Student: The target is the transcriptional activator RhaR from Enterobacteriaceae: MDKLITALANSLECPFALDAFCQQEQCSERVLRQQFRAQTGMTINQYLRQVRICHAQYLLQHSPLMISEISMQCGFEDSNYFSVVFTRETGMTPSQWRHLSNQSD

The starting nanobody, numbered sequentially along its chain, is: QVQLQESGGGLVQAGGSLRLSCAASGRTFSIMTMGWFRQAPGKEREFVAAINGLGGFTYDADSVKGRFAISRDNAKNTVYLQMNSLKPEDTAVYYCAASFLVLLQRSPSQYAYWGQGTQVTVSS

Computed backbone of the complex, before any changes:
Amino acid sequence: MDKLITALANSLECPFALDAFCQQEQCSERVLRQQFRAQTGMTINQYLRQVRICHAQYLLQHSPLMISEISMQCGFEDSNYFSVVFTRETGMTPSQWRHLSNQSD
Amino acid sequence: QVQLQESGGGLVQAGGSLRLSCAASGRTFSIMTMGWFRQAPGKEREFVAAINGLGGFTYDADSVKGRFAISRDNAKNTVYLQMNSLKPEDTAVYYCAASFLVLLQRSPSQYAYWGQGTQVTVSS
């Protein structure tokens, strides 16, 4: 389980290949999903979404990339959908986040 | 699973400083969101500060902004709360908490793991 959580946390630009992970670890995907939810209180997909939004926050703060570029780098095909999810998960738009995080000094 | 132990509390005069530590067990510390909460007698547990593991972002309550700083040392599995310019209103039991949730965690219900707490008393 610790290996899975660490692998998910580092999975930023590529979809996580859970089937490949299960093949390497010789485990059932169904059992692994059950164990993940039992330990974390989340589905694997819920956790990945949070990881991707967290990475987007970093890029917004530390790069001049356009919102559409950040969306793509964080694994979203649609920048409008990215903005909706970002706003739902963080409480502000990507542009608002960038503006606030750059106002210290 | 995950066990948390606070230390560093004590009695300090107003205007003084104190640094709280929270030692964590478990290999997932580096990816967990860590938080500090406090509870004064007769009051509900309130959010103080949090730091997420993935991006290193910190979140502070307005009442402590500019005075308290949360940090973490993943090599030591330890989170810290540096408290400066302490006021009598900061008197409380301070709790360390941990969550697998990555994004903004200000509610106690969002944290699954809790320490036993450490008393901080600020005299005037």

Tutor: Every structure and effect here comes from a predictive model, and no binding has been measured.

Student: What does F57S do? In the nanobody's CDR2, Phe57 lies against the target's Cys54, Gln57, Tyr58 and Trp97.

Tutor: Predicted affinity decreases, and the model cannot place the mutant reliably. In this pose the ring probably covers a partly aromatic patch that a small, polar serine leaves exposed. The starting design remains the parent.

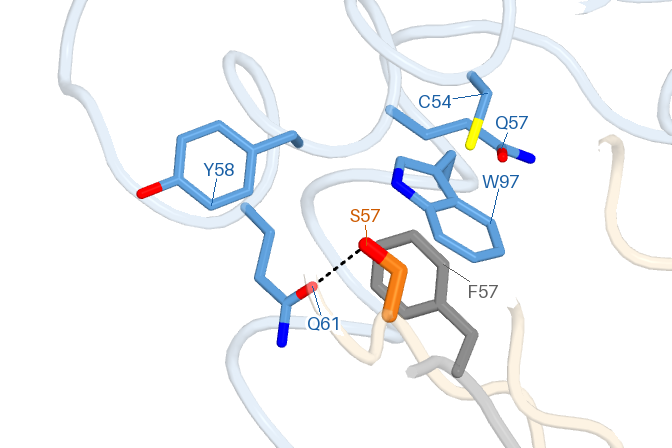
F57S is shown near the target's Cys54, Gln57, Tyr58 and Trp97, with the old side chain gray, the new one orange and target residues blue. These views use one predicted model apiece and draw its polar contacts as dashes; the description keeps to bonds found in a majority of the models.

Student: How about I31R+L54I+F57R? Besides Phe57, this replaces Ile31 in CDR1, which touches the target's Ile5 and Ala9, and Leu54 in CDR2, which touches Ala9 and Val51.

Tutor: The combination is expected to reduce affinity, and its placement is uncertain. Two charges on largely nonpolar surfaces may be costly, but the changes can't be judged separately.

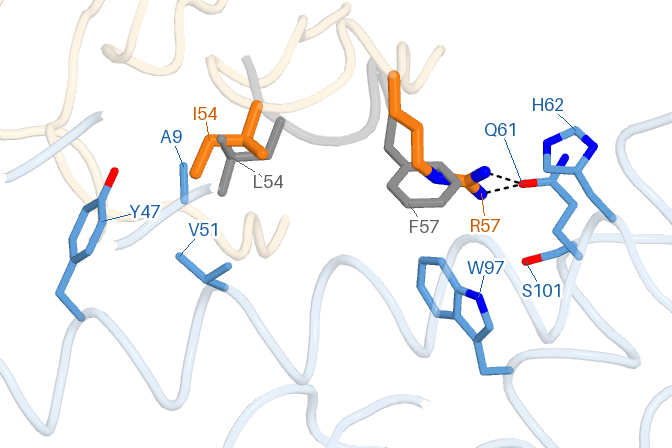
F57R and L54I appear with target residues including Ala9, Val51, Gln61 and Trp97.

Student: In CDR3, Leu103 meets the target's Gln50, Ile53, Cys54 and Glu89. What happens with L103F?

Tutor: Predicted affinity decreases, with no dependable pose. A rigid aromatic ring may be too bulky for the space leucine occupies.

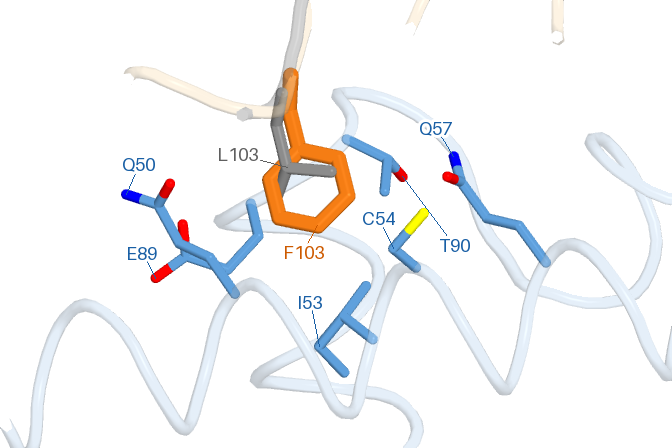
L103F is drawn beside the target's Gln50, Ile53, Cys54 and Glu89.

Student: And L54V, shortening the binder side chain that rests on the target's Ala9 and Val51?

Tutor: Predicted affinity is about the same, so the parent stays. Leucine's extra length may matter little, though the pose is too uncertain to show what valine touches.

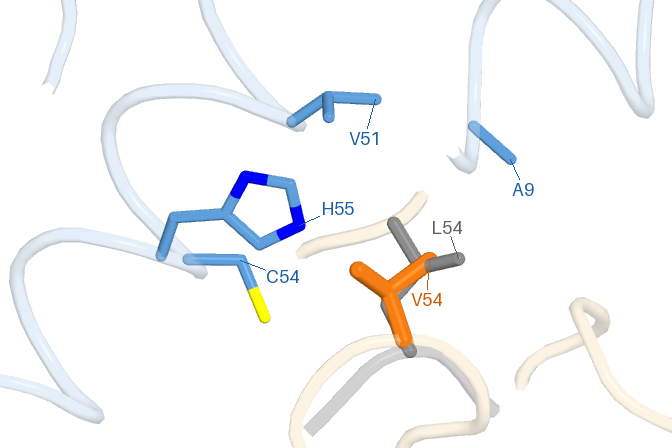
L54V is shown with the target's Ala9, Val51, Cys54 and His55.

Student: What about F57L, putting an aliphatic side chain where the ring meets the target's Tyr58 and Trp97?

Tutor: It is expected to reduce affinity, and no clear binding position emerges. As with serine, the flat ring is gone, so hydrophobicity alone seems a poor substitute in this parent.

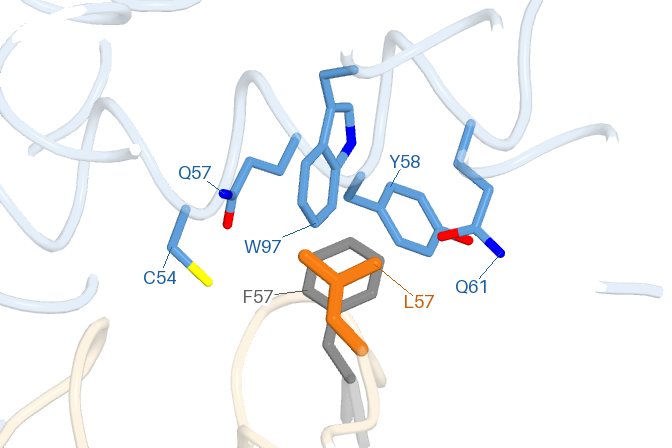
F57L appears beside the target's Cys54, Gln57, Tyr58 and Trp97.

Student: Val102 in CDR3 contacts the target's Tyr47, Gln50 and Cys54, and its backbone hydrogen-bonds to Gln50. What does V102P do?

Tutor: Predicted affinity decreases, and the arrangement becomes uncertain. Proline lacks an amide hydrogen and restricts the backbone, either of which could disrupt the bond to Gln50.

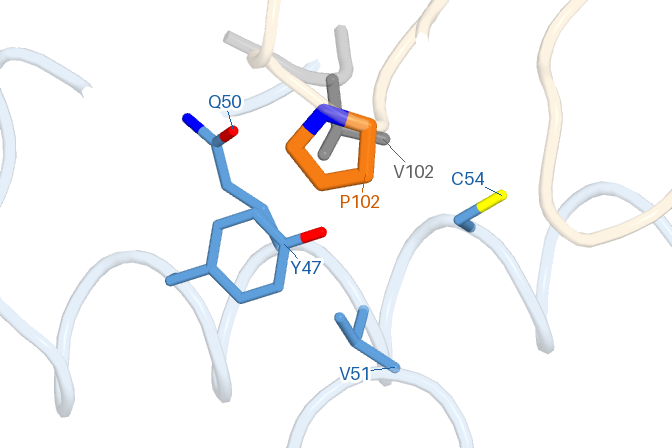
V102P is drawn with the target's Tyr47, Gln50, Val51 and Cys54.

Student: How does F57K+Y59L+L103D fare? Phe57 and Leu103 have the contacts we've discussed, while Tyr59 in CDR2 only grazes the target's Gln57.

Tutor: These changes together are expected to reduce affinity. There is no trustworthy pose to inspect. Aspartate could be repelled by the target's Glu89, but losing the Phe57 ring is also a plausible cause.

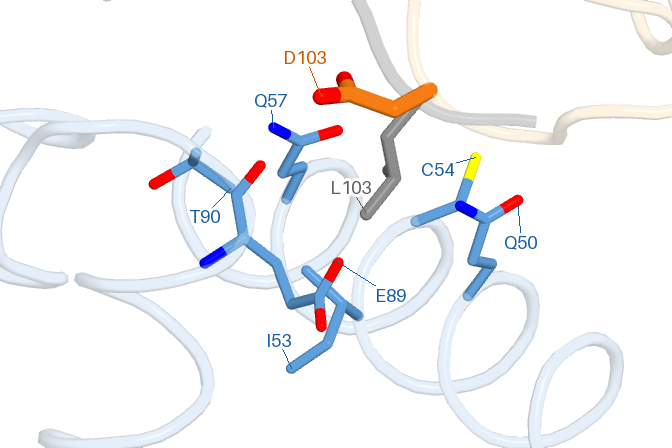
L103D, overlaid on the parent's pose, is shown near the target's Gln50, Ile53 and Glu89.

Student: What about V102L, lengthening the side chain against the target's Tyr47, Gln50 and Cys54?

Tutor: Predicted affinity increases. Leu102 keeps those contacts and the backbone bond to Gln50, and also reaches the target's Val51. Its extra carbon probably fills this mostly nonpolar site better. This mutant becomes the parent.

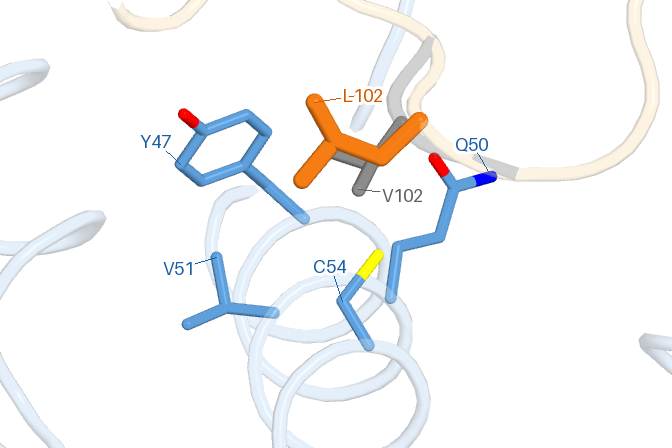
V102L appears among the target's Tyr47, Gln50, Val51 and Cys54.

Student: And L54I+L101G+L102V? Leu54 now touches the target's Val51 and Cys54, Leu101 in CDR3 rests on Met42, and Leu102 sits as you describe.

Tutor: Predicted affinity decreases. The nanobody shifts, with Ile54 on Ala9 and Val51, Gly101 only brushing Met42 and Gln50, and Val102 missing Cys54. Phe57 also leaves the target's Gln57 and Trp97. Some contacts form elsewhere, but they apparently don't make up for the thinner packing.

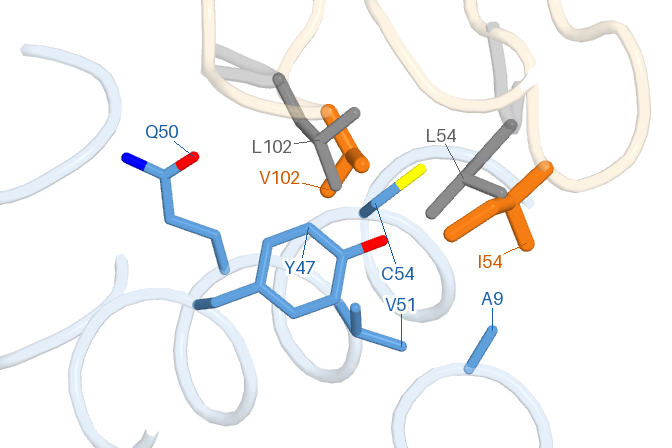
L102V and L54I are shown with the target's Ala9, Tyr47, Val51 and Cys54.

Student: What does L101H do to the binder position resting on the target's Met42?

Tutor: It is expected to enhance affinity. His101 still touches Met42 and adds a hydrogen bond to the target's Gln50, which leucine's side chain cannot make. That likely outweighs Leu103 losing contact with Cys54. The change joins the parent.

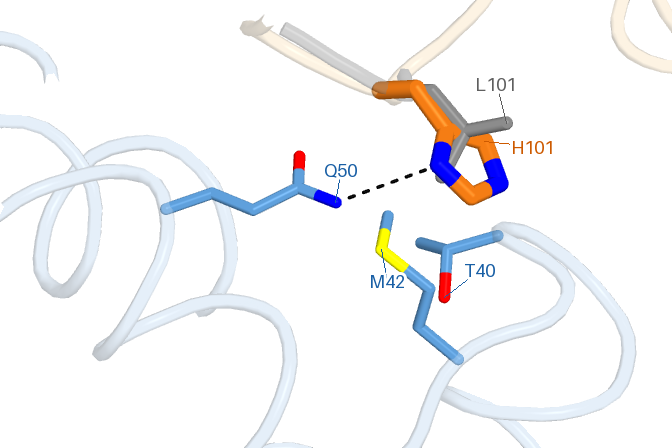
L101H is drawn beside the target's Thr40, Met42 and Gln50.

Student: Gly55 in CDR2 has no lasting contact with the target. What about G55T?

Tutor: Predicted affinity hardly moves. Thr55 reaches the target's Cys54 and Phe57 picks up His62, but Leu54 loses Ala9, so the effects may cancel. The parent keeps its glycine.

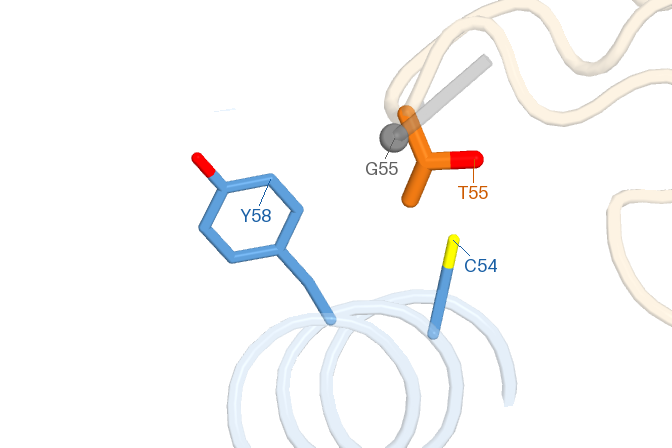
G55T appears near the target's Cys54 and Tyr58.

Student: How about F57R+L102D+L103G? Phe57 now covers the target's Gln57, Tyr58, Gln61 and Trp97. Leu102 sits among Tyr47, Gln50, Val51 and Cys54, and Leu103 meets Gln50, Ile53 and Glu89.

Tutor: Predicted affinity decreases sharply, and the model finds no convincing placement. Three hydrophobic side chains go at once, and burying aspartate at 102 would probably be costly, although its share is unknown.

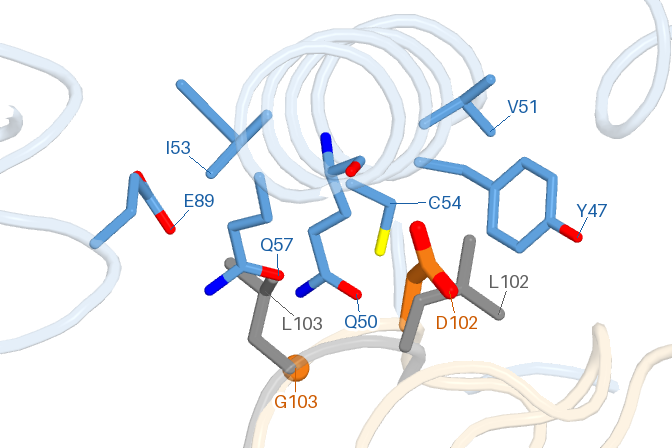
L102D and L103G, overlaid on the parent's pose, are shown with the target's Tyr47, Gln50, Val51 and Ile53.

Student: And Y59W+L102F+Y113N? Tyr59 now leans on the target's Trp97, Leu102 occupies the site by Tyr47 and Val51, and Tyr113 in CDR3 skims Gln39.

Tutor: This mutant is expected to reduce affinity greatly. Neither Trp59 nor Asn113 holds a contact, and Leu54 loses Ala9. Phe102 keeps the backbone bond to Gln50 and reaches Ala9, but gives up Cys54. The ring may fit poorly, or the loss of Tyr59's packing may matter more.

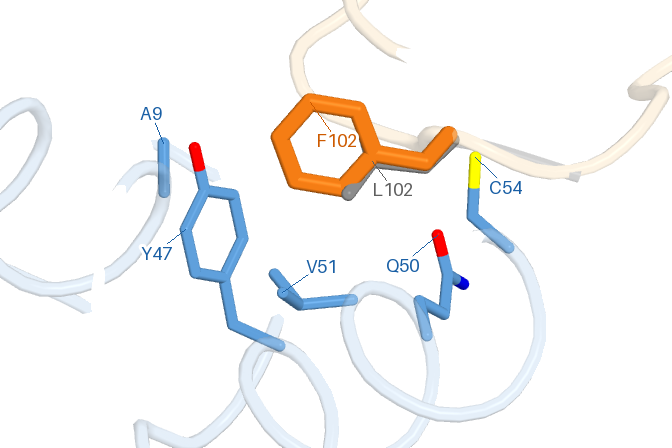
L102F is drawn with the target's Ala9, Tyr47, Gln50, Val51 and Cys54.

Student: What of T28S+L54R+L103I? Thr28 in CDR1 touches the target's Asp2, Leu54 touches Ala9 and Val51, and Leu103 touches Gln50, Ile53 and Glu89.

Tutor: Predicted affinity decreases. Yet Ser28 hydrogen-bonds to Asp2, Arg54 bonds to the backbone of Ala9 and Val51, and Ile103 adds the target's Thr90. The contacts don't explain the result, though stripping water from arginine could cost more than its bonds return.

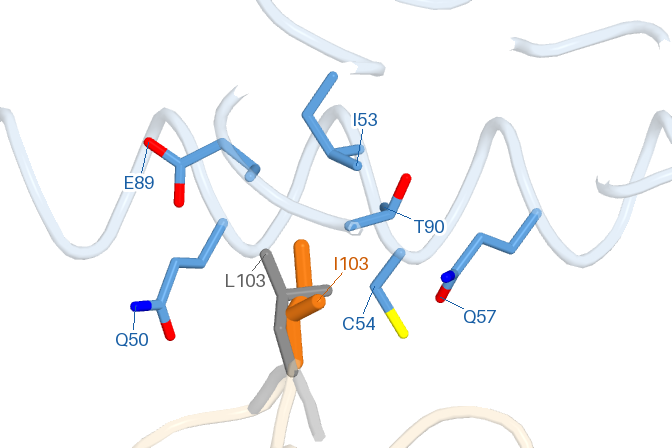
L103I appears beside the target's Gln50, Ile53, Glu89 and Thr90.

Student: How does G55T+F100W+Q105P fare? In CDR3, Phe100 lies on the target's Ile5 and Thr40, while Gln105, like Gly55, has no persistent contact.

Tutor: Predicted affinity increases, and all three changes enter the parent. Trp100 keeps Ile5 and Thr40 and extends to the target's Gln39. Thr55 touches Cys54, Leu54 loses Ala9, and Pro105 makes no stable contact. Since G55T alone is about neutral, the larger ring is a plausible contributor, but proline could also help by stiffening the loop.

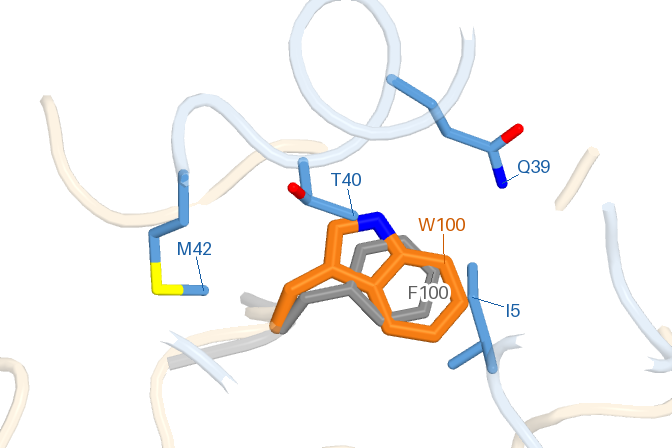
F100W is shown with the target's Ile5, Gln39, Thr40 and Met42.

Student: What about F57G+H101S+L103V? Phe57 covers the target's Gln57, Tyr58, Gln61 and Trp97. His101 touches Met42 and bonds to Gln50, and Leu103 meets Gln50, Ile53 and Glu89.

Tutor: The set is expected to enhance affinity and becomes the parent. The nanobody settles differently, with Gly57 just grazing Tyr58 and Gln61. Ser101 gives up Met42 but keeps a bond to Gln50, while Val103 adds Thr90 and a backbone bond to the target's Gln57. Thr55 gains His55 and Tyr58, and Leu54 regains Ala9. Smaller side chains may allow a closer fit that makes the ring at 57 dispensable, but no single change can take the credit.

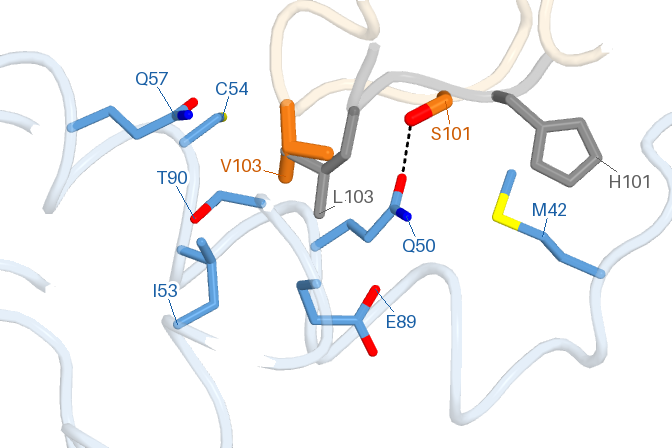
L103V and H101S are drawn with the target's Met42, Gln50, Gln57 and Thr90.

Student: Trp100 now lies on the target's Ile5, Gln39 and Thr40, and hydrogen-bonds to the Gln39 backbone. What does W100M do?

Tutor: Predicted affinity decreases steeply, so tryptophan stays. Met100 retains Ile5 and Thr40 but loses both the packing and the bond at Gln39. A flexible thioether probably cannot replace the indole's broad face and NH donor.

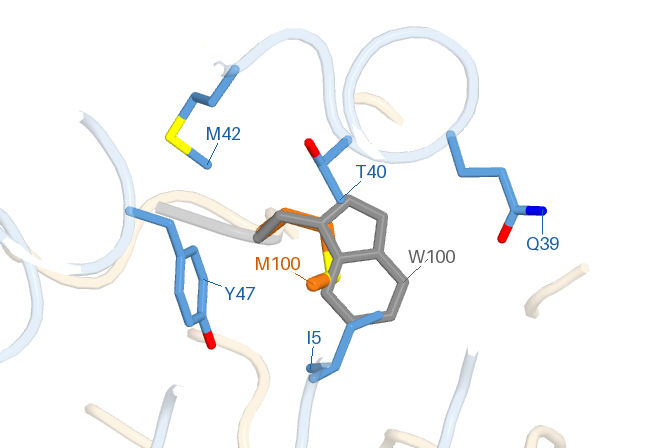
W100M appears beside the target's Ile5, Gln39, Thr40 and Met42.

Student: Which design comes out best overall?

Tutor: The one carrying G55T+F57G+F100W+L101S+V102L+L103V+Q105P relative to the start. Its predicted affinity is far higher, and its interface is modelled with confidence: QVQLQESGGGLVQAGGSLRLSCAASGRTFSIMTMGWFRQAPGKEREFVAAINGLTGGTYDADSVKGRFAISRDNAKNTVYLQMNSLKPEDTAVYYCAASWSLVLPRSPSQYAYWGQGTQVTVSS

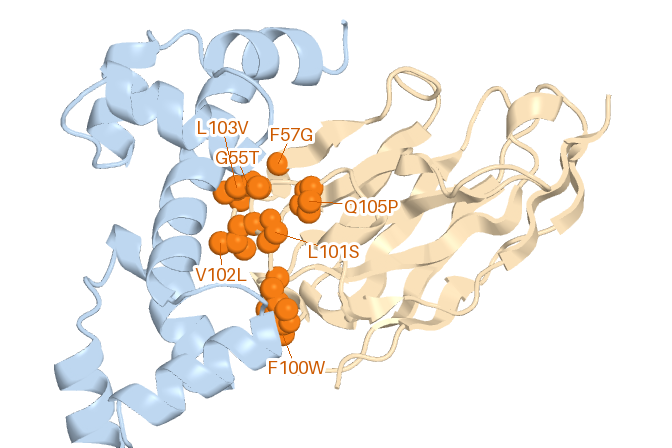
The final complex shows the target in pale blue and the binder in pale orange, with side chains that differ from the start as orange spheres.

Student: So what does this target want from a binder?

Tutor: The predictions favor an interface centred on CDR3. Position 100 suits tryptophan, covering the target's Ile5 and Thr40 and bonding to Gln39. Position 101 suits a polar side chain that can hydrogen-bond to Gln50. Position 102 suits leucine, against Tyr47, Val51 and Cys54, with its backbone also bonded to Gln50. At 103, a modest aliphatic residue fits beside Ile53, Glu89 and Thr90.

Around that core, the binder's Ile31 and Leu54 cover the nonpolar surface near the target's Ala9, Thr55 meets Cys54, His55 and Tyr58, and Tyr59 and Leu104 rest on Trp97. Position 57 depends on context: phenylalanine is preferred over serine or leucine in the starting design, while glycine works alongside the smaller CDR3 residues.

The predictions argue against methionine at 100, proline at 102 and phenylalanine at 103. They also disfavor charges at the hydrophobic contact positions, although that evidence comes only from combined changes.